Shaping a nanobody to the surface of an N-acetyltransferase

Any site on a soluble enzyme poses a chemical problem: its charged and polar groups are already comfortable in water. A binder must replace the hydrogen bonds it displaces while fitting closely over whatever nonpolar surface is exposed. Our target was an N-acetyltransferase family protein from Actinomycetota, and our binder was a nanobody. All structures and outcomes here came from computer prediction, and real binding may differ.

The target sequence was: MNREASDADLPAIVEIFNQLLATTTIEWTDEAHTVDGRRQWLHEHRERGDPVLVATDDAAQVVGVAAYGDFRDAKKWPGYRFTVEHSIHVRQDCWGRGVGRSLLEALVAQARLAGKHVMVGAIDEDNVGSIEFHRRLGFVEVARMPEIGFKHDRWLGLVLVQRTL

The starting nanobody was: QVQLQESGGGLVQAGGSLRLSCAASGTISSILIYGWYRQAPGKEREFVATISRSGRTNYADSVKGRFTISRDNAKNTVYLQMNSLKPEDTAVYYCAVAAILSSDDDGVELYWGQGTQVTVSS

Residues are numbered sequentially along each chain, without an antibody scheme. The starting design, our initial running best, could not be placed on the target with confidence, so its residues had no dependable contacts.

The first candidate, L32A/N58S, shortened side chains in the binder's CDR1 and CDR2 loops. Its engagement with the target likely faded. It too lacked a reliable placement, so no contact explained the loss.

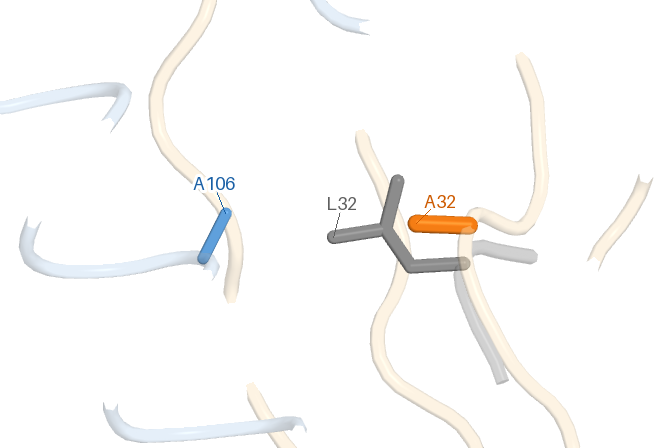
Binder L32A near target A106, with the old side chain gray, the new one orange and target residues blue. These views use one predicted model apiece and draw its polar contacts as dashes; only those that persist from model to model count as bonds in the text.

S52L/A96P replaced a CDR2 serine with leucine and a CDR3 alanine with proline. The target was predicted to find this a looser partner. Proline restricts the backbone, but with the placement unresolved, neither substitution could be blamed.

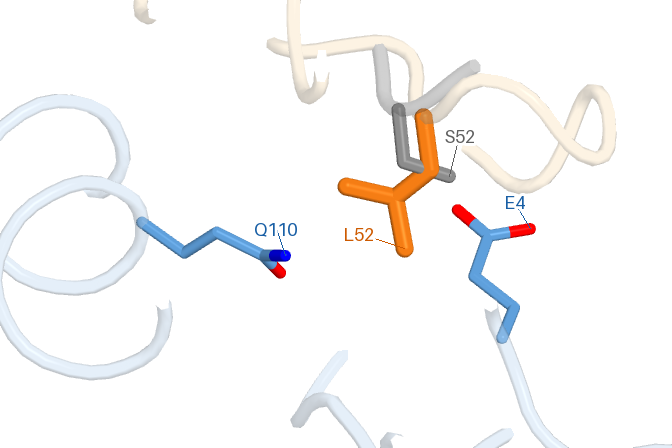
Binder S52L with target E4 and Q110.

S54D/V108K put a negative charge in CDR2 and a positive one in CDR3, where both residues had been neutral. This candidate underperformed the running best in predicted binding, again without a credible docking.

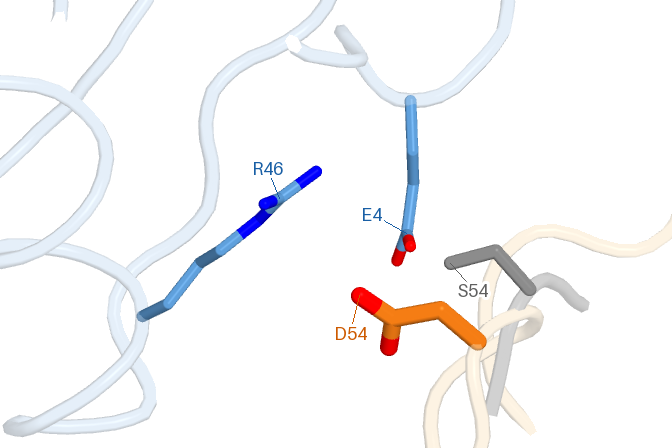
Binder S54D with target E4 and R46.

S30L exchanged a small polar CDR1 residue for a hydrophobic one. Its computed effect was to weaken binding, and the leucine found no identifiable partner.

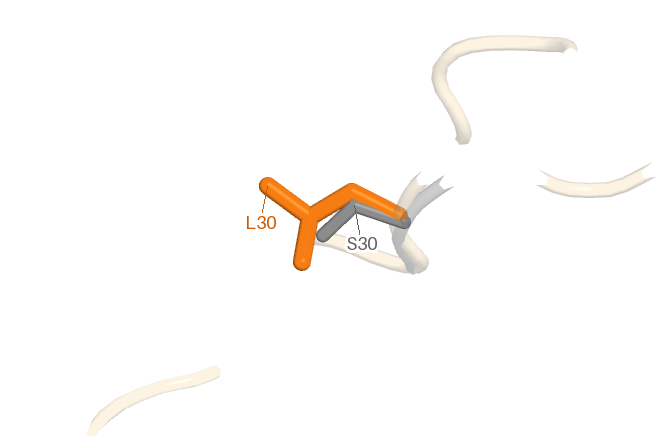
Binder S30L, with the old binder laid onto the new pose and no target residue close enough to draw.

G107T/V108I enlarged neighboring glycine and valine residues in CDR3. There was reason to expect weaker binding, though the model was too uncertain to say why.

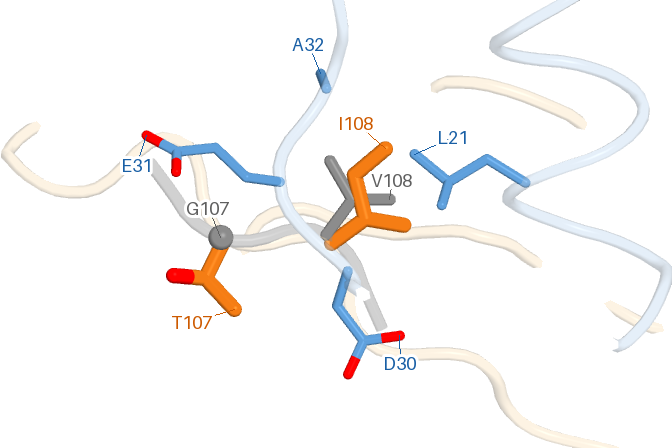
Binder G107T/V108I near target L21, D30, E31 and A32, with the old binder laid onto the new pose.

V97F/D105W brought aromatic rings into CDR3 in place of valine and aspartate. Engagement likely diminished, and the added bulk established no trustworthy interface.

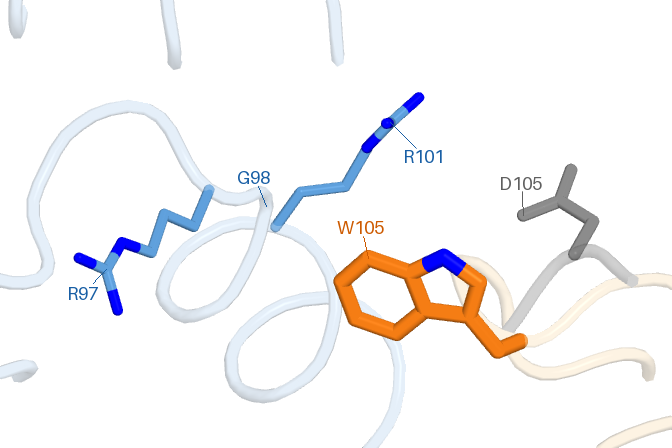
Binder D105W with target R97, G98 and R101.

D105E/G107I lengthened that same aspartate and gave the nearby glycine a branched side chain. The modelled result was a looser partner, still without a settled position.

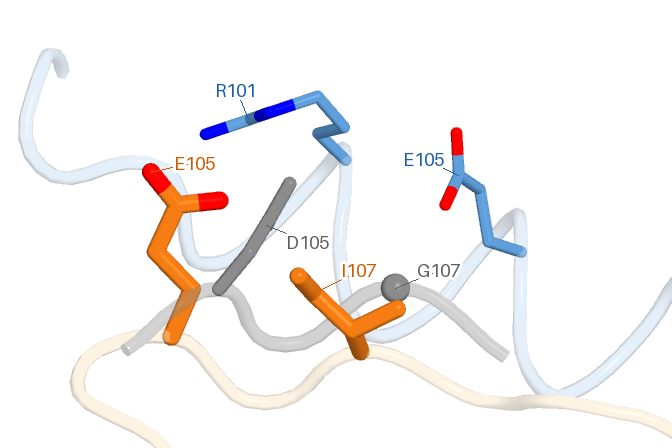
Binder D105E/G107I with target R101 and E105.

R56Y traded a positive CDR2 side chain for an aromatic one. It fell short of the running best in predicted binding, and its contacts remained unknown.

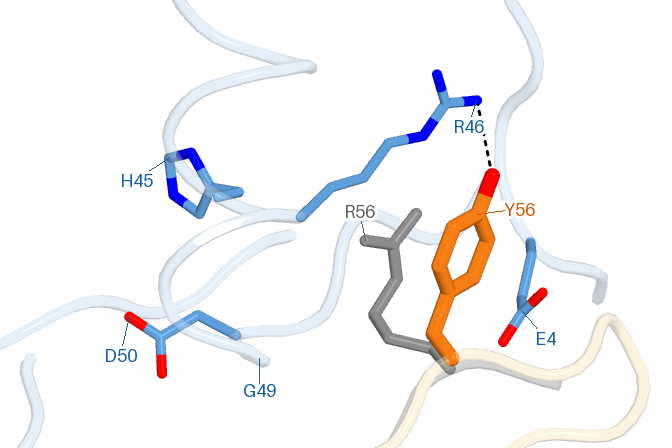
Binder R56Y with target E4, H45, R46, G49 and D50.

A98V added two methyl groups to a CDR3 alanine. It left computed binding about as it was and the placement unresolved, so the starting design remained the running best.

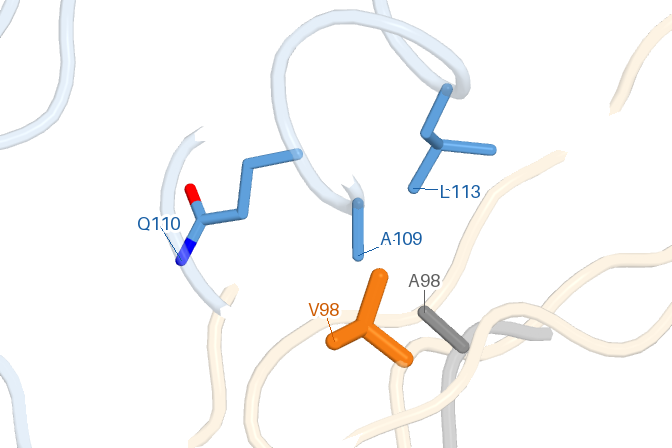
Binder A98V with target A109, Q110 and L113.

I33R/A98V paired that valine with an arginine replacing a CDR1 isoleucine; neither old residue had a known partner. There was reason to expect far stronger binding, and this candidate became the running best.

An interface now emerged. Binder R33 hydrogen-bonded to target Q110 and the backbone of G49, and lay against L113 and A114. Binder V98 nestled against A109, Q110 and L113 on the same target helix. Arginine probably suited this spot because its hydrocarbon stem can cover nonpolar surface while its tip donates hydrogen bonds. Since A98V alone had changed little, I33R made the difference, although it may have needed the valine beside it.

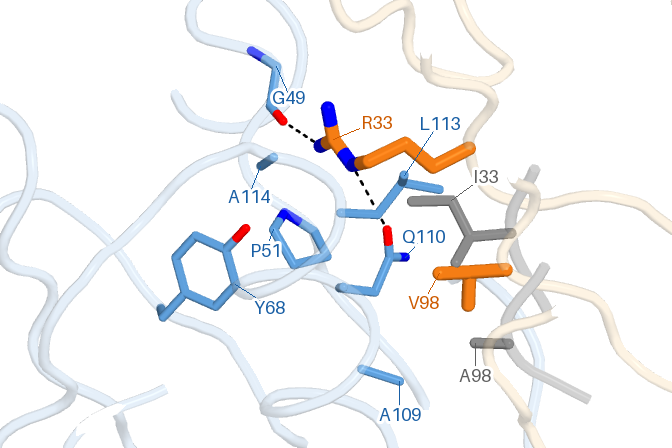
Binder I33R/A98V with target G49, P51, Y68, A109, Q110, L113 and A114.

On this background, S54D replaced a CDR2 serine that only grazed target R46. Engagement likely fell sharply. The aspartate formed a salt bridge with R46 but also sat close to the target's negative E4, while binder R56 came near the positive R46. The binder also lost its D61 salt bridge to target R81, its R33 contact with A114 and its A96 contact with L113. Repulsion and lost contacts plausibly outweighed the new ion pair.

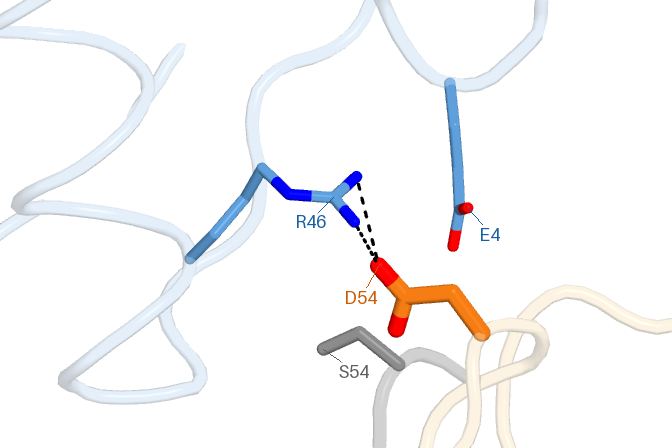
Binder S54D with target E4 and R46.

Next came R56Y/N58K/G107S. Binder R56 had hydrogen-bonded to the backbone of target E47 and rested along E47, R48 and G49; N58 and G107 had no consistent partners. The target was predicted to find this a tighter partner, and all three substitutions were carried forward.

Binder Y56 both packed against and hydrogen-bonded to target R46, a natural pairing for tyrosine's ring and hydroxyl. Binder K58 sat near the like-charged target K116, and S107 made no lasting contact. Elsewhere, binder L32 reached target R3, and framework Y37 hydrogen-bonded to the backbones of L113 and G115. Binder R33 gave up its bond to G49, and both R33 and F47 left A114. The gain may have come from this reseating, but no single substitution could be credited. R56Y alone had fared worse in the starting design, so context apparently mattered.

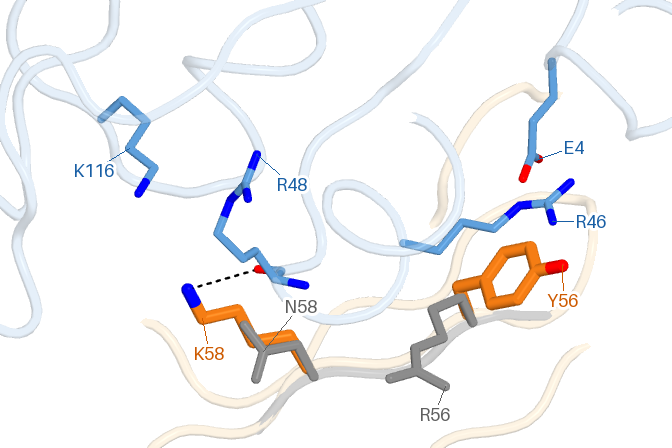
Binder R56Y/N58K with target E4, R46, R48 and K116, with the old binder laid onto the new pose.

S54L then replaced the CDR2 serine, which by now hydrogen-bonded to target E4 through both backbone and side chain. This candidate outperformed the running best in predicted binding and took its place. The leucine kept the backbone bond and packed against target E4 and S6. Binder L32 added a contact with target L53, while binder K58 left the vicinity of K116 and settled against G49. Taken with the aspartate result, this suggested that position 54 benefited from covering the surface around E4 without bringing a negative charge to it.

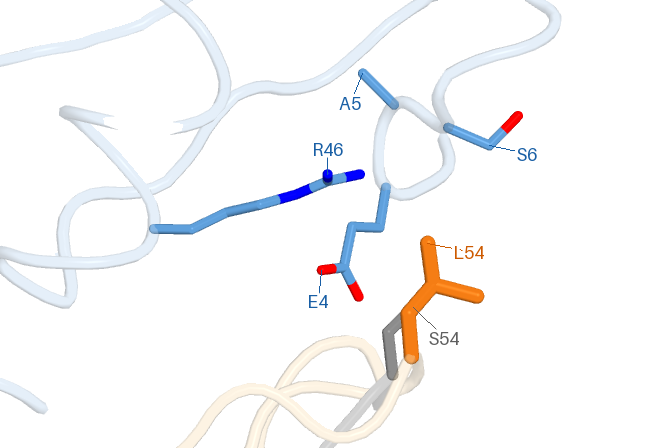
Binder S54L with target E4, A5, S6 and R46.

S29W/R33K/V108I altered CDR1 and CDR3. Binder S29 had just brushed target M1, R33 had bonded to Q110 and packed against Q110 and L113, and V108 had touched A106. The computed effect was to weaken binding. Yet W29 packed against M1, I108 still met A106, and K33 kept the arginine's contacts while adding a bond to the G49 backbone. Binder T50 reached target L113, though binder L32 lost target L53. These contacts did not clearly explain the decline.

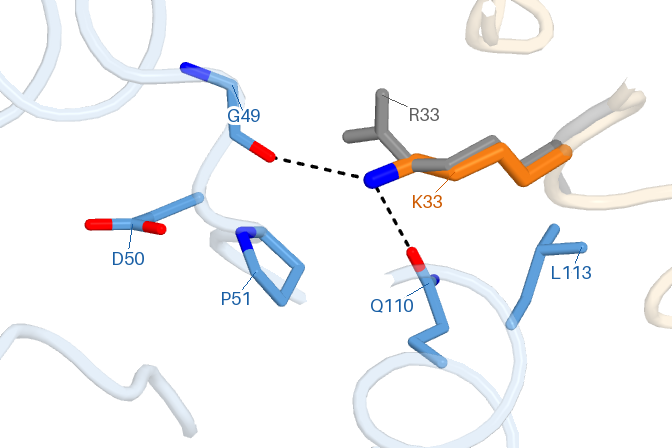
Binder R33K with target G49, D50, P51, Q110 and L113.

S29A/R33K/Y56L changed the same two CDR1 residues, along with the tyrosine that bonded to and lay against target R46. There was reason to expect weaker binding. A29 still only skimmed M1, and K33 kept the Q110 bond but packed only against L113. L56 touched R46 but, lacking a hydroxyl, could not bond to it. Binder T50 and V108 gained contacts with target L113 and E105, respectively. However, binder L32 lost target L53, binder R53 lost its backbone bond to E4, and L54 left S6. A looser CDR2 grip may have contributed. Both lysine candidates fell behind, but neither isolated R33K.

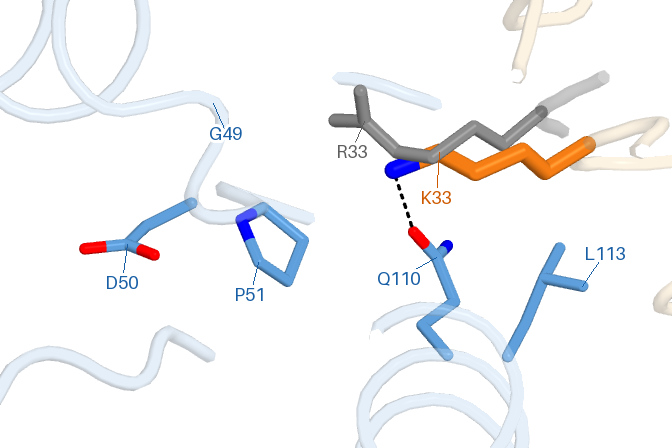
Binder R33K with target G49, D50, P51, Q110 and L113.

S52H/V98Y replaced the binder serine that hydrogen-bonded to target E4 and the valine seated against A109, Q110 and L113. Engagement likely dropped steeply, and the binder could no longer be placed reliably. Either ring might have crowded a position previously filled by a small residue.

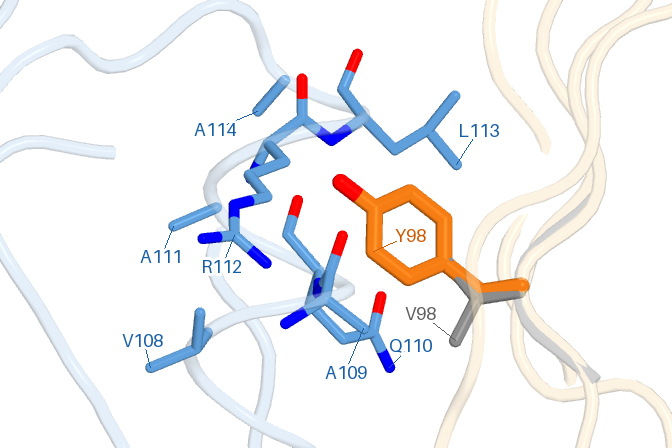
Binder V98Y with target V108 through A114, with the variant laid onto the earlier design's pose.

R53H/V98M changed that valine again, together with the CDR2 arginine whose backbone bonded to target E4. The target was predicted to find this a far looser partner, and again no dependable placement survived. Both candidates that enlarged V98 thus lost the interface, hinting at limited room, although each also changed CDR2.

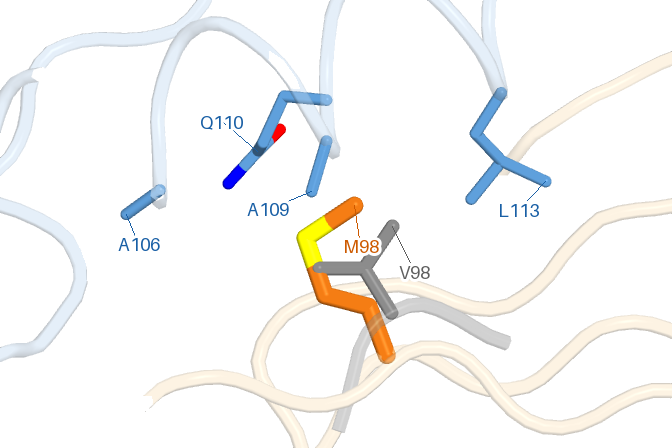
Binder V98M with target A106, A109, Q110 and L113.

The best design overall carried I33R/S54L/R56Y/N58K/A98V/G107S. It had a confidently modelled interface and was predicted to bind far better than the start.

Its sequence was: QVQLQESGGGLVQAGGSLRLSCAASGTISSILRYGWYRQAPGKEREFVATISRLGYTKYADSVKGRFTISRDNAKNTVYLQMNSLKPEDTAVYYCAVVAILSSDDDSVELYWGQGTQVTVSS

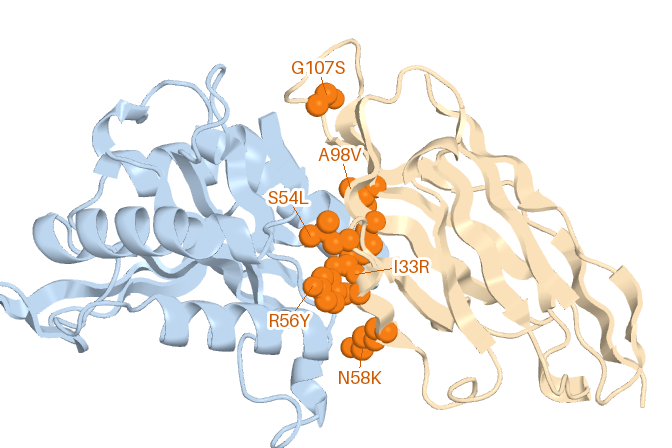
The final complex, with the target pale blue, the binder pale orange and side chains that differ from the start as orange spheres.

What, then, did this target want? On its helix around Q110 and L113, the predictions favored arginine at binder position 33 for hydrogen bonding and packing, with a compact valine at 98. Binder Y37 bonded to the target backbone at L113 and G115, while the hydrophobic V108 and L110 covered target A106 and R112/L113, respectively.

Near the target's N-terminus, the favored arrangement held E4 through binder S52 and the backbones of R53 and L54, with the leucine supplying uncharged packing. Binder L32 and I100 added nonpolar contacts to target R3/L53 and N2. Beside these, binder Y56 offered target R46 a ring and a hydroxyl, and K58 bonded to the R48 backbone.

The predictions argued most directly against aspartate at 54, despite its salt bridge. More tentatively, because these substitutions came in combinations, they discouraged lysine at 33, leucine at 56, histidine at 52 or 53, and anything bulkier than valine at 98.